# Substitutions in a minibinder against a mycobacterial CHAP domain

The starting design is an 84-residue, four-helix minibinder that rests mainly on loops of its target, a CHAP domain-containing protein from Mycobacteriaceae. None of these binders has been made or assayed; all structures and binding effects are computed predictions.

Target sequence: MVEIATGQIGVCETANNGGIPLTRYVHPFAPGSPGVPWCAFFVSWCYLQTTGSRPPWNNPGWVQSIYAWAANNRRLVGTPLRGDMFGLGGNHIGLVARSLRDRIITVEGNTSTGCVRSNERPLTGLWFGRPK

Starting binder: QASSSADELYRFLSRLLREALRALRRRGSSSPKDLYKLFVKKLEKVAKSKDKKKKKQRAYAKYMLKQMEQNDTKKDFDAIIKAQ

Modelled complex:
């Protein structure tokens, strides 16, 4: 998942969650959808590209649904590893590209810049889900 | 710009879910089916709104209702309740 996600760095939305993220990450799961928040769709798309299979979570566009899958299937983990998902409650989700002692290096869609980008985040306030 | 728009719709959806959770507690219920129904009801109210100032929220509510039906999202609500 991380290799696929890293290859997308620099892909940016247009106004109102439009553009390439809508057609590339959203429409494979929700054909004809208007511009919508796409961080969860980005993670779901990376899973699909990596595995060739649809994600195991019920709603590919909803962070709470991905969390629910991880919780219901004993896939929540305390210590993040490369390839894990990280979440900020139900409001944002991305991928762990590298785990450090007290922080992670991420790849995330629908960030404050409207692009796929890498960030450095402390562990505080994050949950982690192991998709495989 | 793009970040602001995404944050607005996520904050909106989170607010509706919190309101549904409060309503569930007022009923003394812990039923995932009850939470699903309460959340759907709040989304439907927004989807039927004719308020021109809520065009984006109306479109997103319609989108979310469609996704919840097509993706069997009902099964998620047990974990959402337990996370509270």
């Amino acid at each position: 998942m991380v290799e696929i996600a890293t290859g997308q760095i620099g892909v940016c939305e247009t106004a109102n969650n439009g553009g390439i993220p809508l057609t590339r990450y959203v429409h494979p799961f929700a054909p004809g959808s208007p511009g919508v928040p796409w961080c969860a769709f980005f993670v779901s798309w990376c899973y699909l590209q990596t595995t060739g299979s649809r994600p195991p979570w019920n709603n590919p566009g909803w962070v709470q649904s991905i969390y629910a899958w991880a919780a219901n299937n004993r896939r929540l983990v305390g210590t993040p590893l490369r390839g894990d998902m990280f979440g900020l409650g139900g409001n944002h989700i991305g991928l762990v590209a590298r785990s450090l002692r007290d922080r992670i290096i991420t790849v995330e869609g629908n960030t404050s810049t409207g692009c796929v980008r890498s960030n450095e985040r402390p562990l505080t306030g994050l949950w982690f889900g192991r998709p495989k | 710009q793009a970040s602001s728009s995404a944050d607005e719709l996520y904050r909106f959806l989170s607010r509706l879910l919190r309101e549904a959770l409060r309503a569930l507690r007022r009923r003394g219920s812990s039923s995932p089916k009850d939470l699903y129904k309460l959340f759907v009801k709040k989304l439907e109210k927004v989807a039927k709104s004719k308020d021109k100032k809520k065009k984006k929220q109306r479109a997103y509510a319609k989108y979310m209702l469609k996704q919840m039906e097509q993706n069997d999202t009902k099964k998620d609500f047990d974990a959402i309740i337990k996370a509270q």

The binder's Leu13, Phe39, Met64, Phe77 and Ile80 gather around target Trp62. Helix 1 also reaches target Pro37 and Asn91, helix 3 covers target Val36 and Phe41, and helix 4 lies along the target helix bearing Ser65 and Ala68. Each design below alters the parent, the best binder so far.

## p.Asn71Lys

Binder Asn71, in helix 3, grazes target Asn58 and Asn59. Does p.Asn71Lys make this a better binder?

No, it is predicted to make a worse one. Lysine finds no lasting partner, although binder Gln67 now meets target Asn59 and binder Met68 meets target Trp62. A long, charged side chain may suit this neutral polar loop less well than a compact amide.

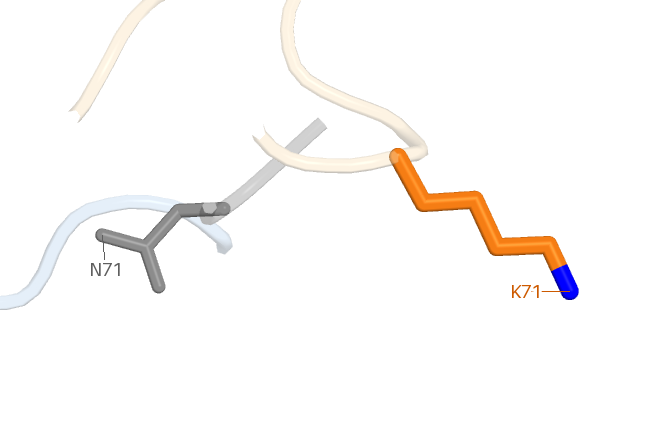
p.Asn71Lys, with the old side chain (gray) overlaid on the new (orange); target residues, blue in these close-ups, are too distant to appear. Each close-up shows one of several predicted models, with close polar atoms joined by dashes; the description keeps to bonds found in a majority of the models.

## p.Tyr63Phe

Binder Tyr63, in helix 3, lies against target Val36 and Phe41. How does p.Tyr63Phe rate as a change to binding?

Beneficial, the prediction says, and this design becomes the parent. Phenylalanine keeps both contacts and adds target Ala30 and Ser33. Without the hydroxyl, the ring probably settles more easily into this largely nonpolar patch.

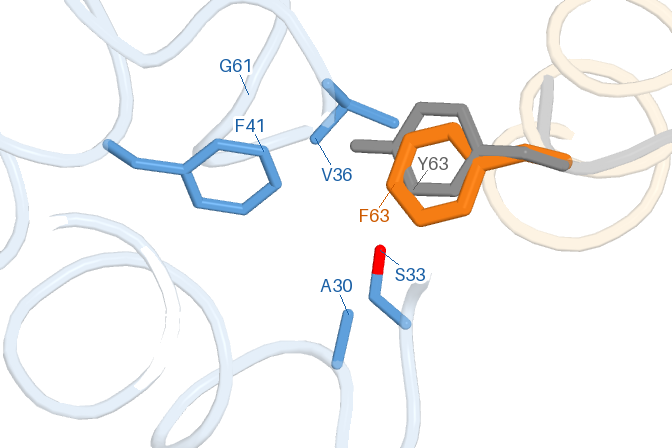
p.Tyr63Phe with target Ala30, Ser33, Val36 and Phe41.

## p.Asp76Phe

Binder Asp76, in helix 4, hydrogen-bonds to target Asn58 and Ser65 and touches Ala68. Might the p.Asp76Phe variant bind more poorly?

Yes, far poorer binding is expected. The binder can no longer be placed reliably on the target. A bulky ring cannot replace the carboxylate's hydrogen bonds and probably crowds the site.

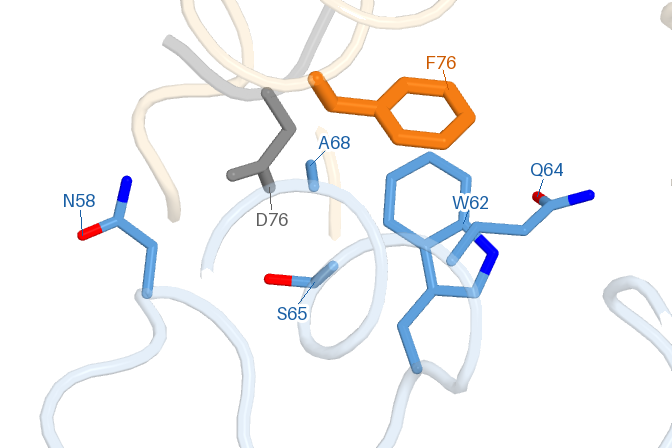
p.Asp76Phe with target Asn58, Trp62, Ser65 and Ala68.

## p.Asp7Lys + p.Asp76Asn + p.Asp78Glu

Binder Asp7, just before helix 1, brushes target Asn110; Asp76 bonds to target Asn58 and Ser65; Asp78 has no stable target contact. Do these substitutions make a better binder?

No, a much worse one is predicted. Lys7 and Glu78 hold nothing, and Asn76 rests on target Ser65 and Ala68 without either hydrogen bond. Binder Tyr10 loses its bond to the target Gly61 backbone, and binder Thr73 leaves target Trp62. Position 76 is a plausible cause, but its effect is not isolated.

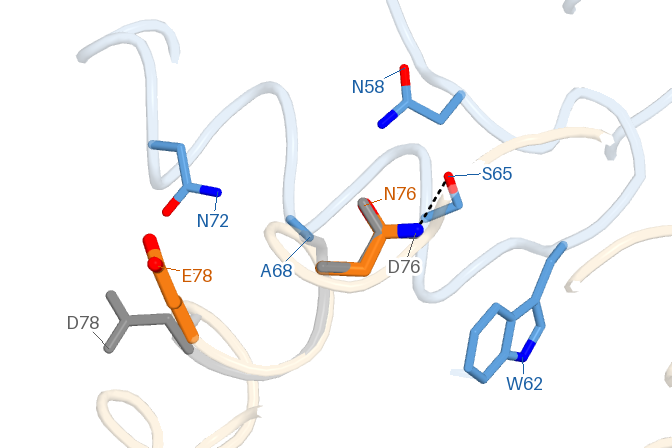
p.Asp76Asn + p.Asp78Glu with target Asn58, Ser65, Ala68 and Asn72.

## p.Ala6Leu + p.Phe63Tyr + p.Gln67Asn

Binder Ala6 has no settled partner, Phe63 covers target Ala30, Ser33, Val36 and Phe41, and Gln67 skims target Phe29, Ala30 and Asn59. How does this combination rate?

Harmful to binding, most likely. Leu6 reaches target Asn91, Asn67 and binder Thr73 hydrogen-bond to target Asn59, and binder Asp7 bonds to target Asn110. Tyr63, however, retains only target Val36. Since tyrosine already fared worse here on its own, its return probably outweighs the gains.

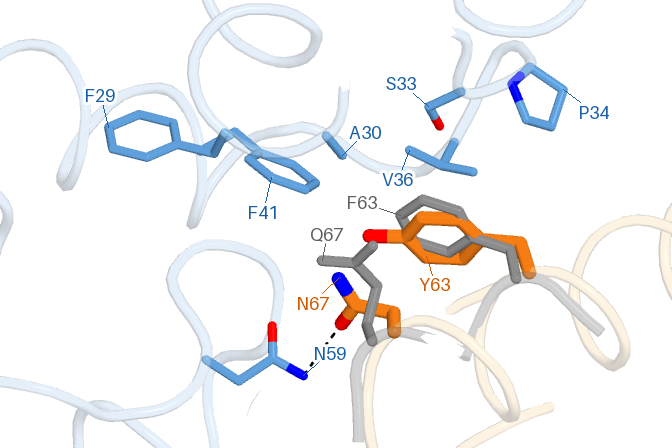
p.Phe63Tyr + p.Gln67Asn with target Ala30, Val36, Phe41 and Asn59.

## p.Asp72Leu

Binder Asp72, in the loop before helix 4, only just reaches target Asn58. Might p.Asp72Leu weaken binding?

No; predicted binding is similar, and the parent stays. Leucine leans on target Asn58 and bonds to it through the binder backbone, an interaction that needs no particular side chain.

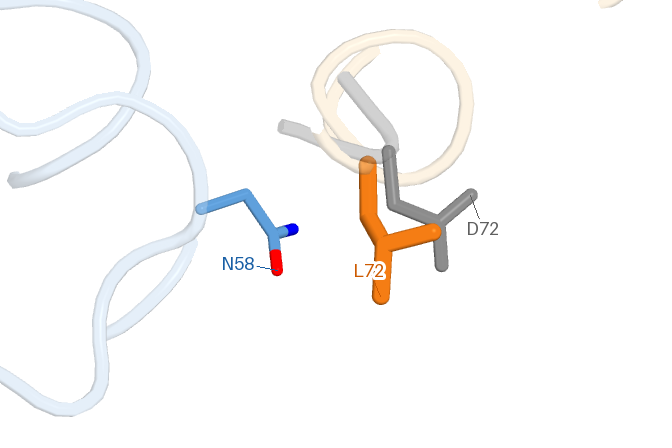
p.Asp72Leu with target Asn58.

## p.Lys56Gln + p.Tyr60Glu + p.Asn71His

Along binder helix 3, Lys56 hydrogen-bonds to target Asn16, Tyr60 covers target Val36 and Pro37, and Asn71 sits against target Asn58 and Asn59. Do these substitutions improve the binder?

No, it is predicted to be far worse, with no dependable bound arrangement. Putting a carboxylate where a ring covered valine and proline looks costly, though any of the substitutions could contribute.

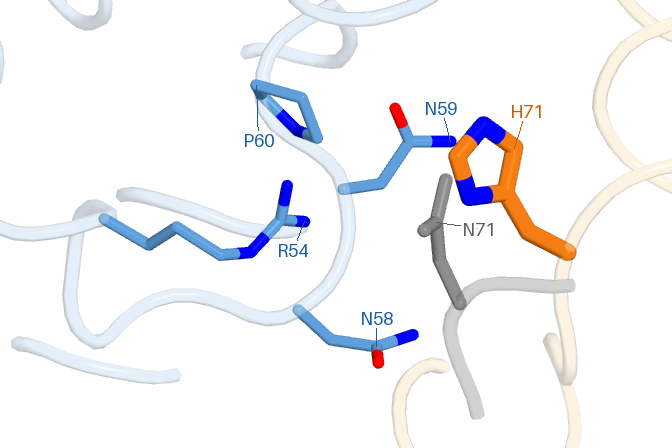
p.Asn71His with target Arg54, Asn58, Asn59 and Pro60.

## p.Ser14Asn

Binder Ser14, in helix 1, hydrogen-bonds to target Asn91. How does p.Ser14Asn rate?

Neutral, by prediction, so it is not kept. Asparagine preserves that bond and adds one to the target Gly90 backbone. Either small polar residue seems adequate.

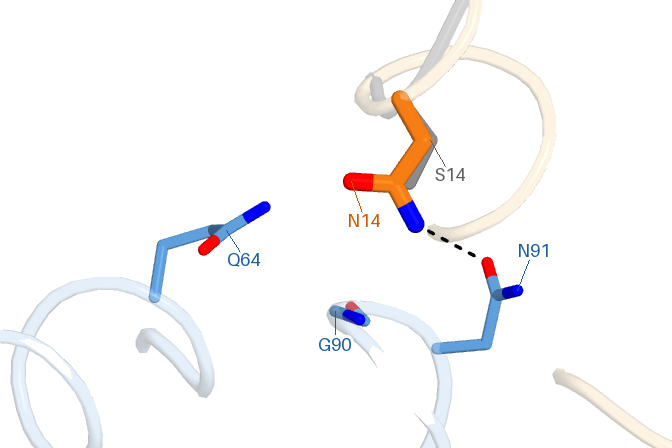
p.Ser14Asn with target Gln64, Gly90 and Asn91.

## p.Phe39Leu

Binder Phe39, in helix 2, presses on target Trp62. Might the p.Phe39Leu variant bind less well?

No; binding should be similar, and phenylalanine stays. Leucine still reaches the tryptophan, although binder Tyr10 loses its contacts with target Gly61 and Val63. Nonpolar bulk appears sufficient here, even without a ring.

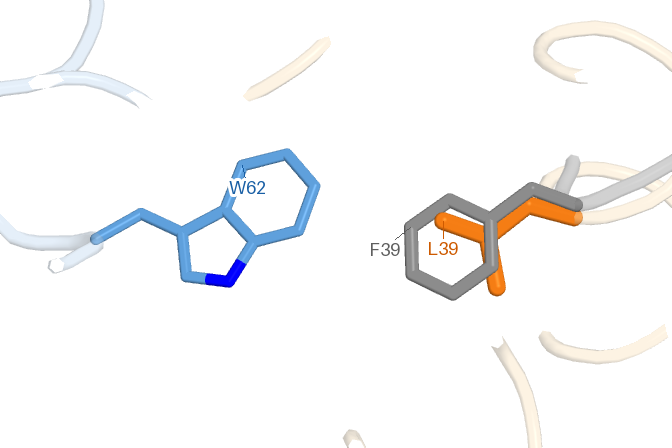
p.Phe39Leu with target Trp62.

## p.Ala2Leu + p.Tyr10Gln + p.Lys56Arg

Binder Ala2 grazes target Ser112. Binder Tyr10 touches target Pro37, Cys39, Val63 and Asn91 and bonds to the Gly61 backbone, while binder Lys56 bonds to target Asn16. Does this set make a better binder?

Yes, it is predicted to, and the whole set passes into the new parent. Leu2 makes a backbone hydrogen bond to target Ser112. Gln10 keeps target Pro37 and Asn91 and bonds to the Gly90 backbone, as binder Ser14 now does too. Arg56 bonds to both target Asn16 and Asn17. Amide and guanidinium groups plausibly suit these polar loops, but no single substitution can be credited.

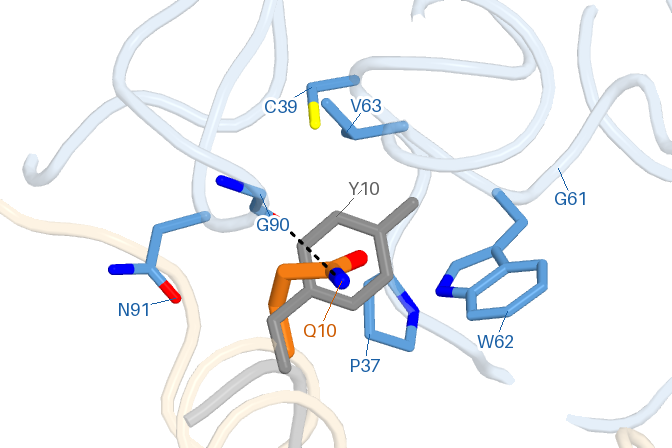
p.Tyr10Gln with target Pro37, Gly61, Gly90 and Asn91.

## p.Ala6Ser

Binder Ala6, in the N-terminal loop, now rests on target Asn91. How does p.Ala6Ser rate?

Neutral for binding, most likely, and it is not adopted. Serine instead hydrogen-bonds to target Asn17 and Asn110. Such exposed bonds may do little more than replace bonds to water.

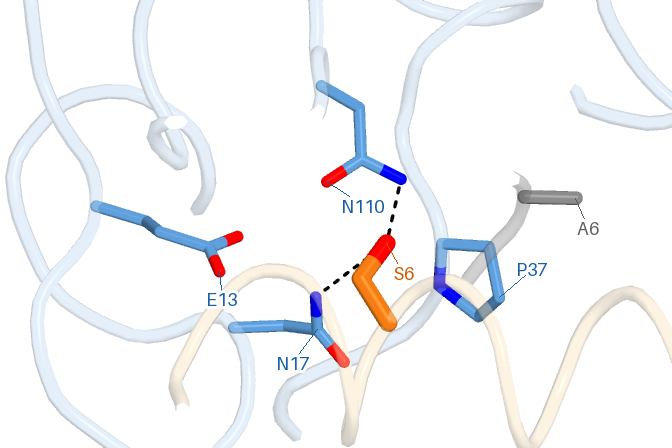
p.Ala6Ser, old binder overlaid on the new pose, with target Glu13, Asn17, Pro37 and Asn110.

## p.Met64Ile

Binder Met64, in helix 3, lies against target Trp62. Might p.Met64Ile bind more poorly?

Yes, weaker binding is expected. Isoleucine makes no lasting target contact, binder Thr73 comes off target Trp62, and binder Arg56 loses its bond to target Asn16. The shorter, branched side chain probably lacks methionine's reach and flexibility.

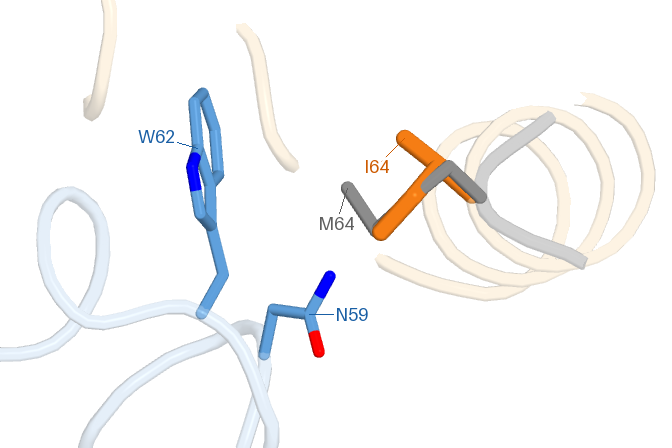
p.Met64Ile with target Asn59 and Trp62.

## p.Ala6Ser + p.Ser14Asn + p.Asp72Gly

Binder Ala6 touches target Asn91, Ser14 bonds to target Gly90 and Asn91, and Asp72 brushes target Asn58. Do these substitutions make a better binder?

No, the prediction is no different, and the parent stands. Ser6 skims target Asn91 and His92, while Asn14 bonds to target Asn91 and rests on Gly90. Gly72 makes a backbone bond to target Asn58 as leucine did, suggesting that this side chain matters little.

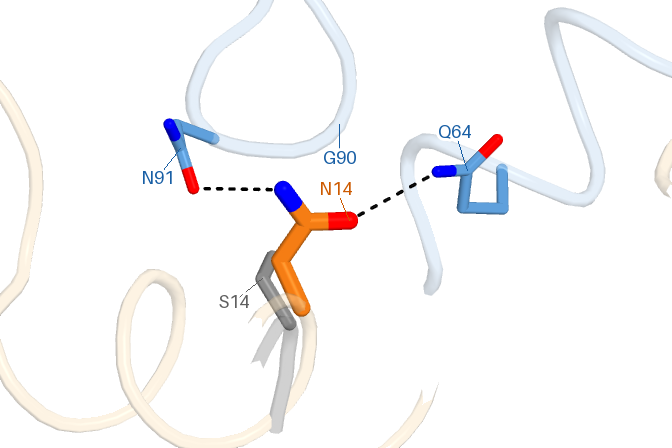
p.Ser14Asn, from the combined design, with target Gln64, Gly90 and Asn91.

## p.Ser14Asn in the current parent

Binder Ser14 now bonds to the target Gly90 backbone as well as Asn91. How does p.Ser14Asn alone rate in this setting?

Neutral, as modelled, so serine remains. Asparagine keeps both bonds and adds packing against target Gly90, apparently doing much the same job.

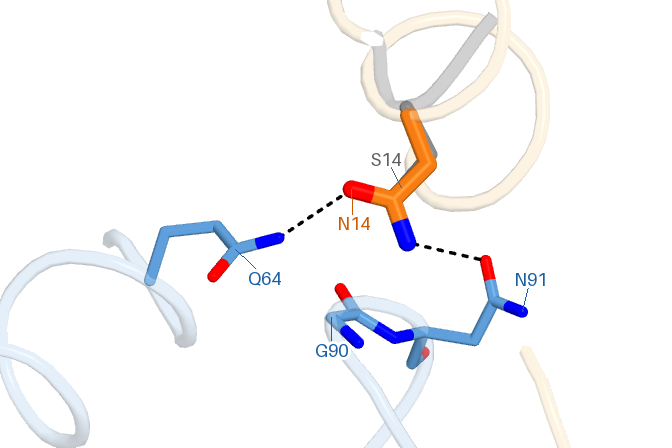
p.Ser14Asn beside target Gln64, Gly90 and Asn91.

## p.Phe39Tyr + p.Tyr60Phe + p.Asp76Asn

Binder Phe39 meets target Trp62, Tyr60 covers target Val36 and Pro37, and Asp76 bonds to target Asn58 and Ser65. Might this variant bind more poorly?

Yes, much poorer binding is expected. Both new rings keep their partners, but Asn76 bonds only to target Ser65 and merely touches Asn58. Binder Phe63, Thr73 and Ala79 lose target Phe41, Trp62 and Ala68 respectively, despite new contacts from binder Ser14, Phe63 and Lys75. Suspicion again falls on losing the carboxylate, though asparagine is never tried alone at position 76.

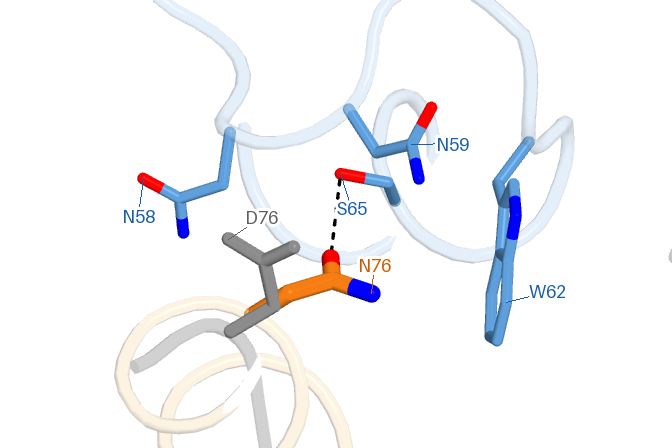
p.Asp76Asn, old binder overlaid on the new pose, with target Asn58, Asn59, Trp62 and Ser65.

## p.Glu44Arg

Binder Glu44, in helix 2, has no persistent contact with the target. Does p.Glu44Arg make a better binder?

No, predicted binding is about the same, and the parent is retained. Arginine also finds no partner, so the charge reversal probably falls outside the interface.

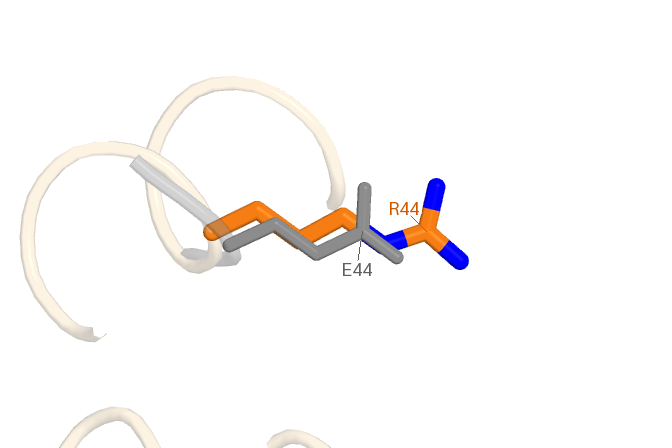
p.Glu44Arg, with no target residue near enough to show.

## p.Ala6Ser + p.Arg25Lys + p.Lys82Arg

Binder Ala6 rests on target Asn91, while Arg25 in helix 1 and Lys82 in helix 4 have no regular partners. How does this set rate?

Neutral for binding, most likely, and it is set aside. Ser6 and Lys25 make no stable target contact, and Arg82 hydrogen-bonds to target Asn72. That bond is peripheral and may be worth little.

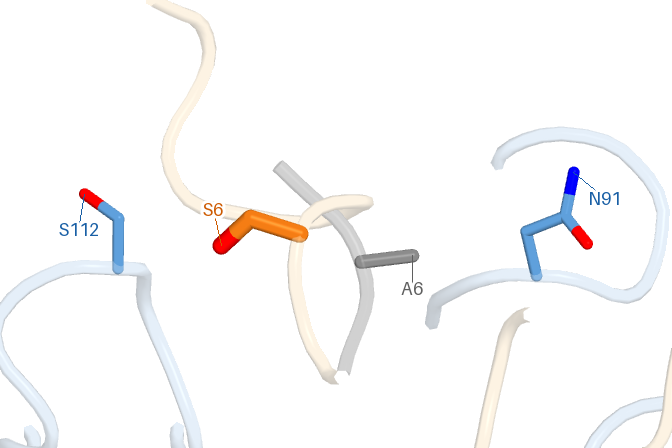
p.Ala6Ser, from the combined design, with target Asn91 and Ser112.

## p.Ser14Asn + p.Ser49Asp + p.Lys82Arg

Binder Ser14 bonds to target Gly90 and Asn91; Ser49, in a loop, and Lys82 do not engage the target. Might this variant bind less well?

No; binding should be similar, and the parent is unchanged. Asn14 bonds to target Gln64 and Asn91, Arg82 to target Asn72, and binder Arg56 to the target Asn16 backbone, while Asp49 stays free. The added bonds bring no evident gain, and the contacts alone do not say why.

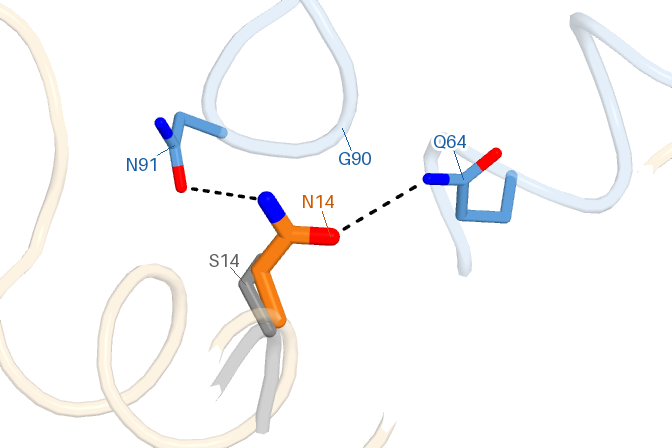
p.Ser14Asn, from the combined design, near target Gln64, Gly90 and Asn91.

## Which design comes out best?

The best carries p.Ala2Leu + p.Tyr10Gln + p.Lys56Arg + p.Tyr63Phe. It is predicted to bind far better than the starting design, with a confidently modelled interface.

Its sequence: QLSSSADELQRFLSRLLREALRALRRRGSSSPKDLYKLFVKKLEKVAKSKDKKKKRQRAYAKFMLKQMEQNDTKKDFDAIIKAQ

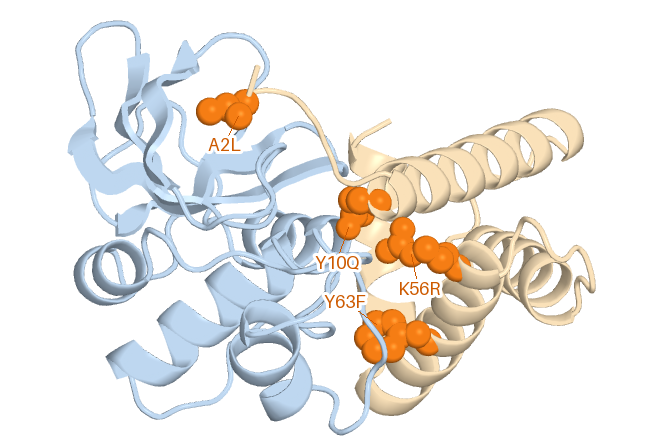
The final complex, target in pale blue and binder in pale orange, with side chains that differ from the start as orange spheres.

## What does this target want from a binder?

The predictions favor a nonpolar cradle for target Trp62, formed by binder Leu13, Phe39, Met64, Phe77 and Ile80. Position 39 accepts leucine, but position 64 prefers methionine to isoleucine. On the neighboring patch, they favor phenylalanine at binder position 63, against target Ala30, Ser33, Val36 and Phe41, and probably a ring at position 60, over target Val36 and Pro37.

Among polar contacts, they favor keeping binder Asp76 bonded to target Asn58 and Ser65, since every design replacing it fares far worse. Binder Gln10 and Arg56, favored as a set with Leu2, address target Gly90, Asn16 and Asn17, and either serine or asparagine serves at position 14.

The changes to avoid, by these predictions, are a hydroxyl on the ring at binder position 63, isoleucine at 64, lysine at 71 and loss of the carboxylate at 76. Extra hydrogen bonds from positions 6, 14, 72 and 82 offer little expected gain.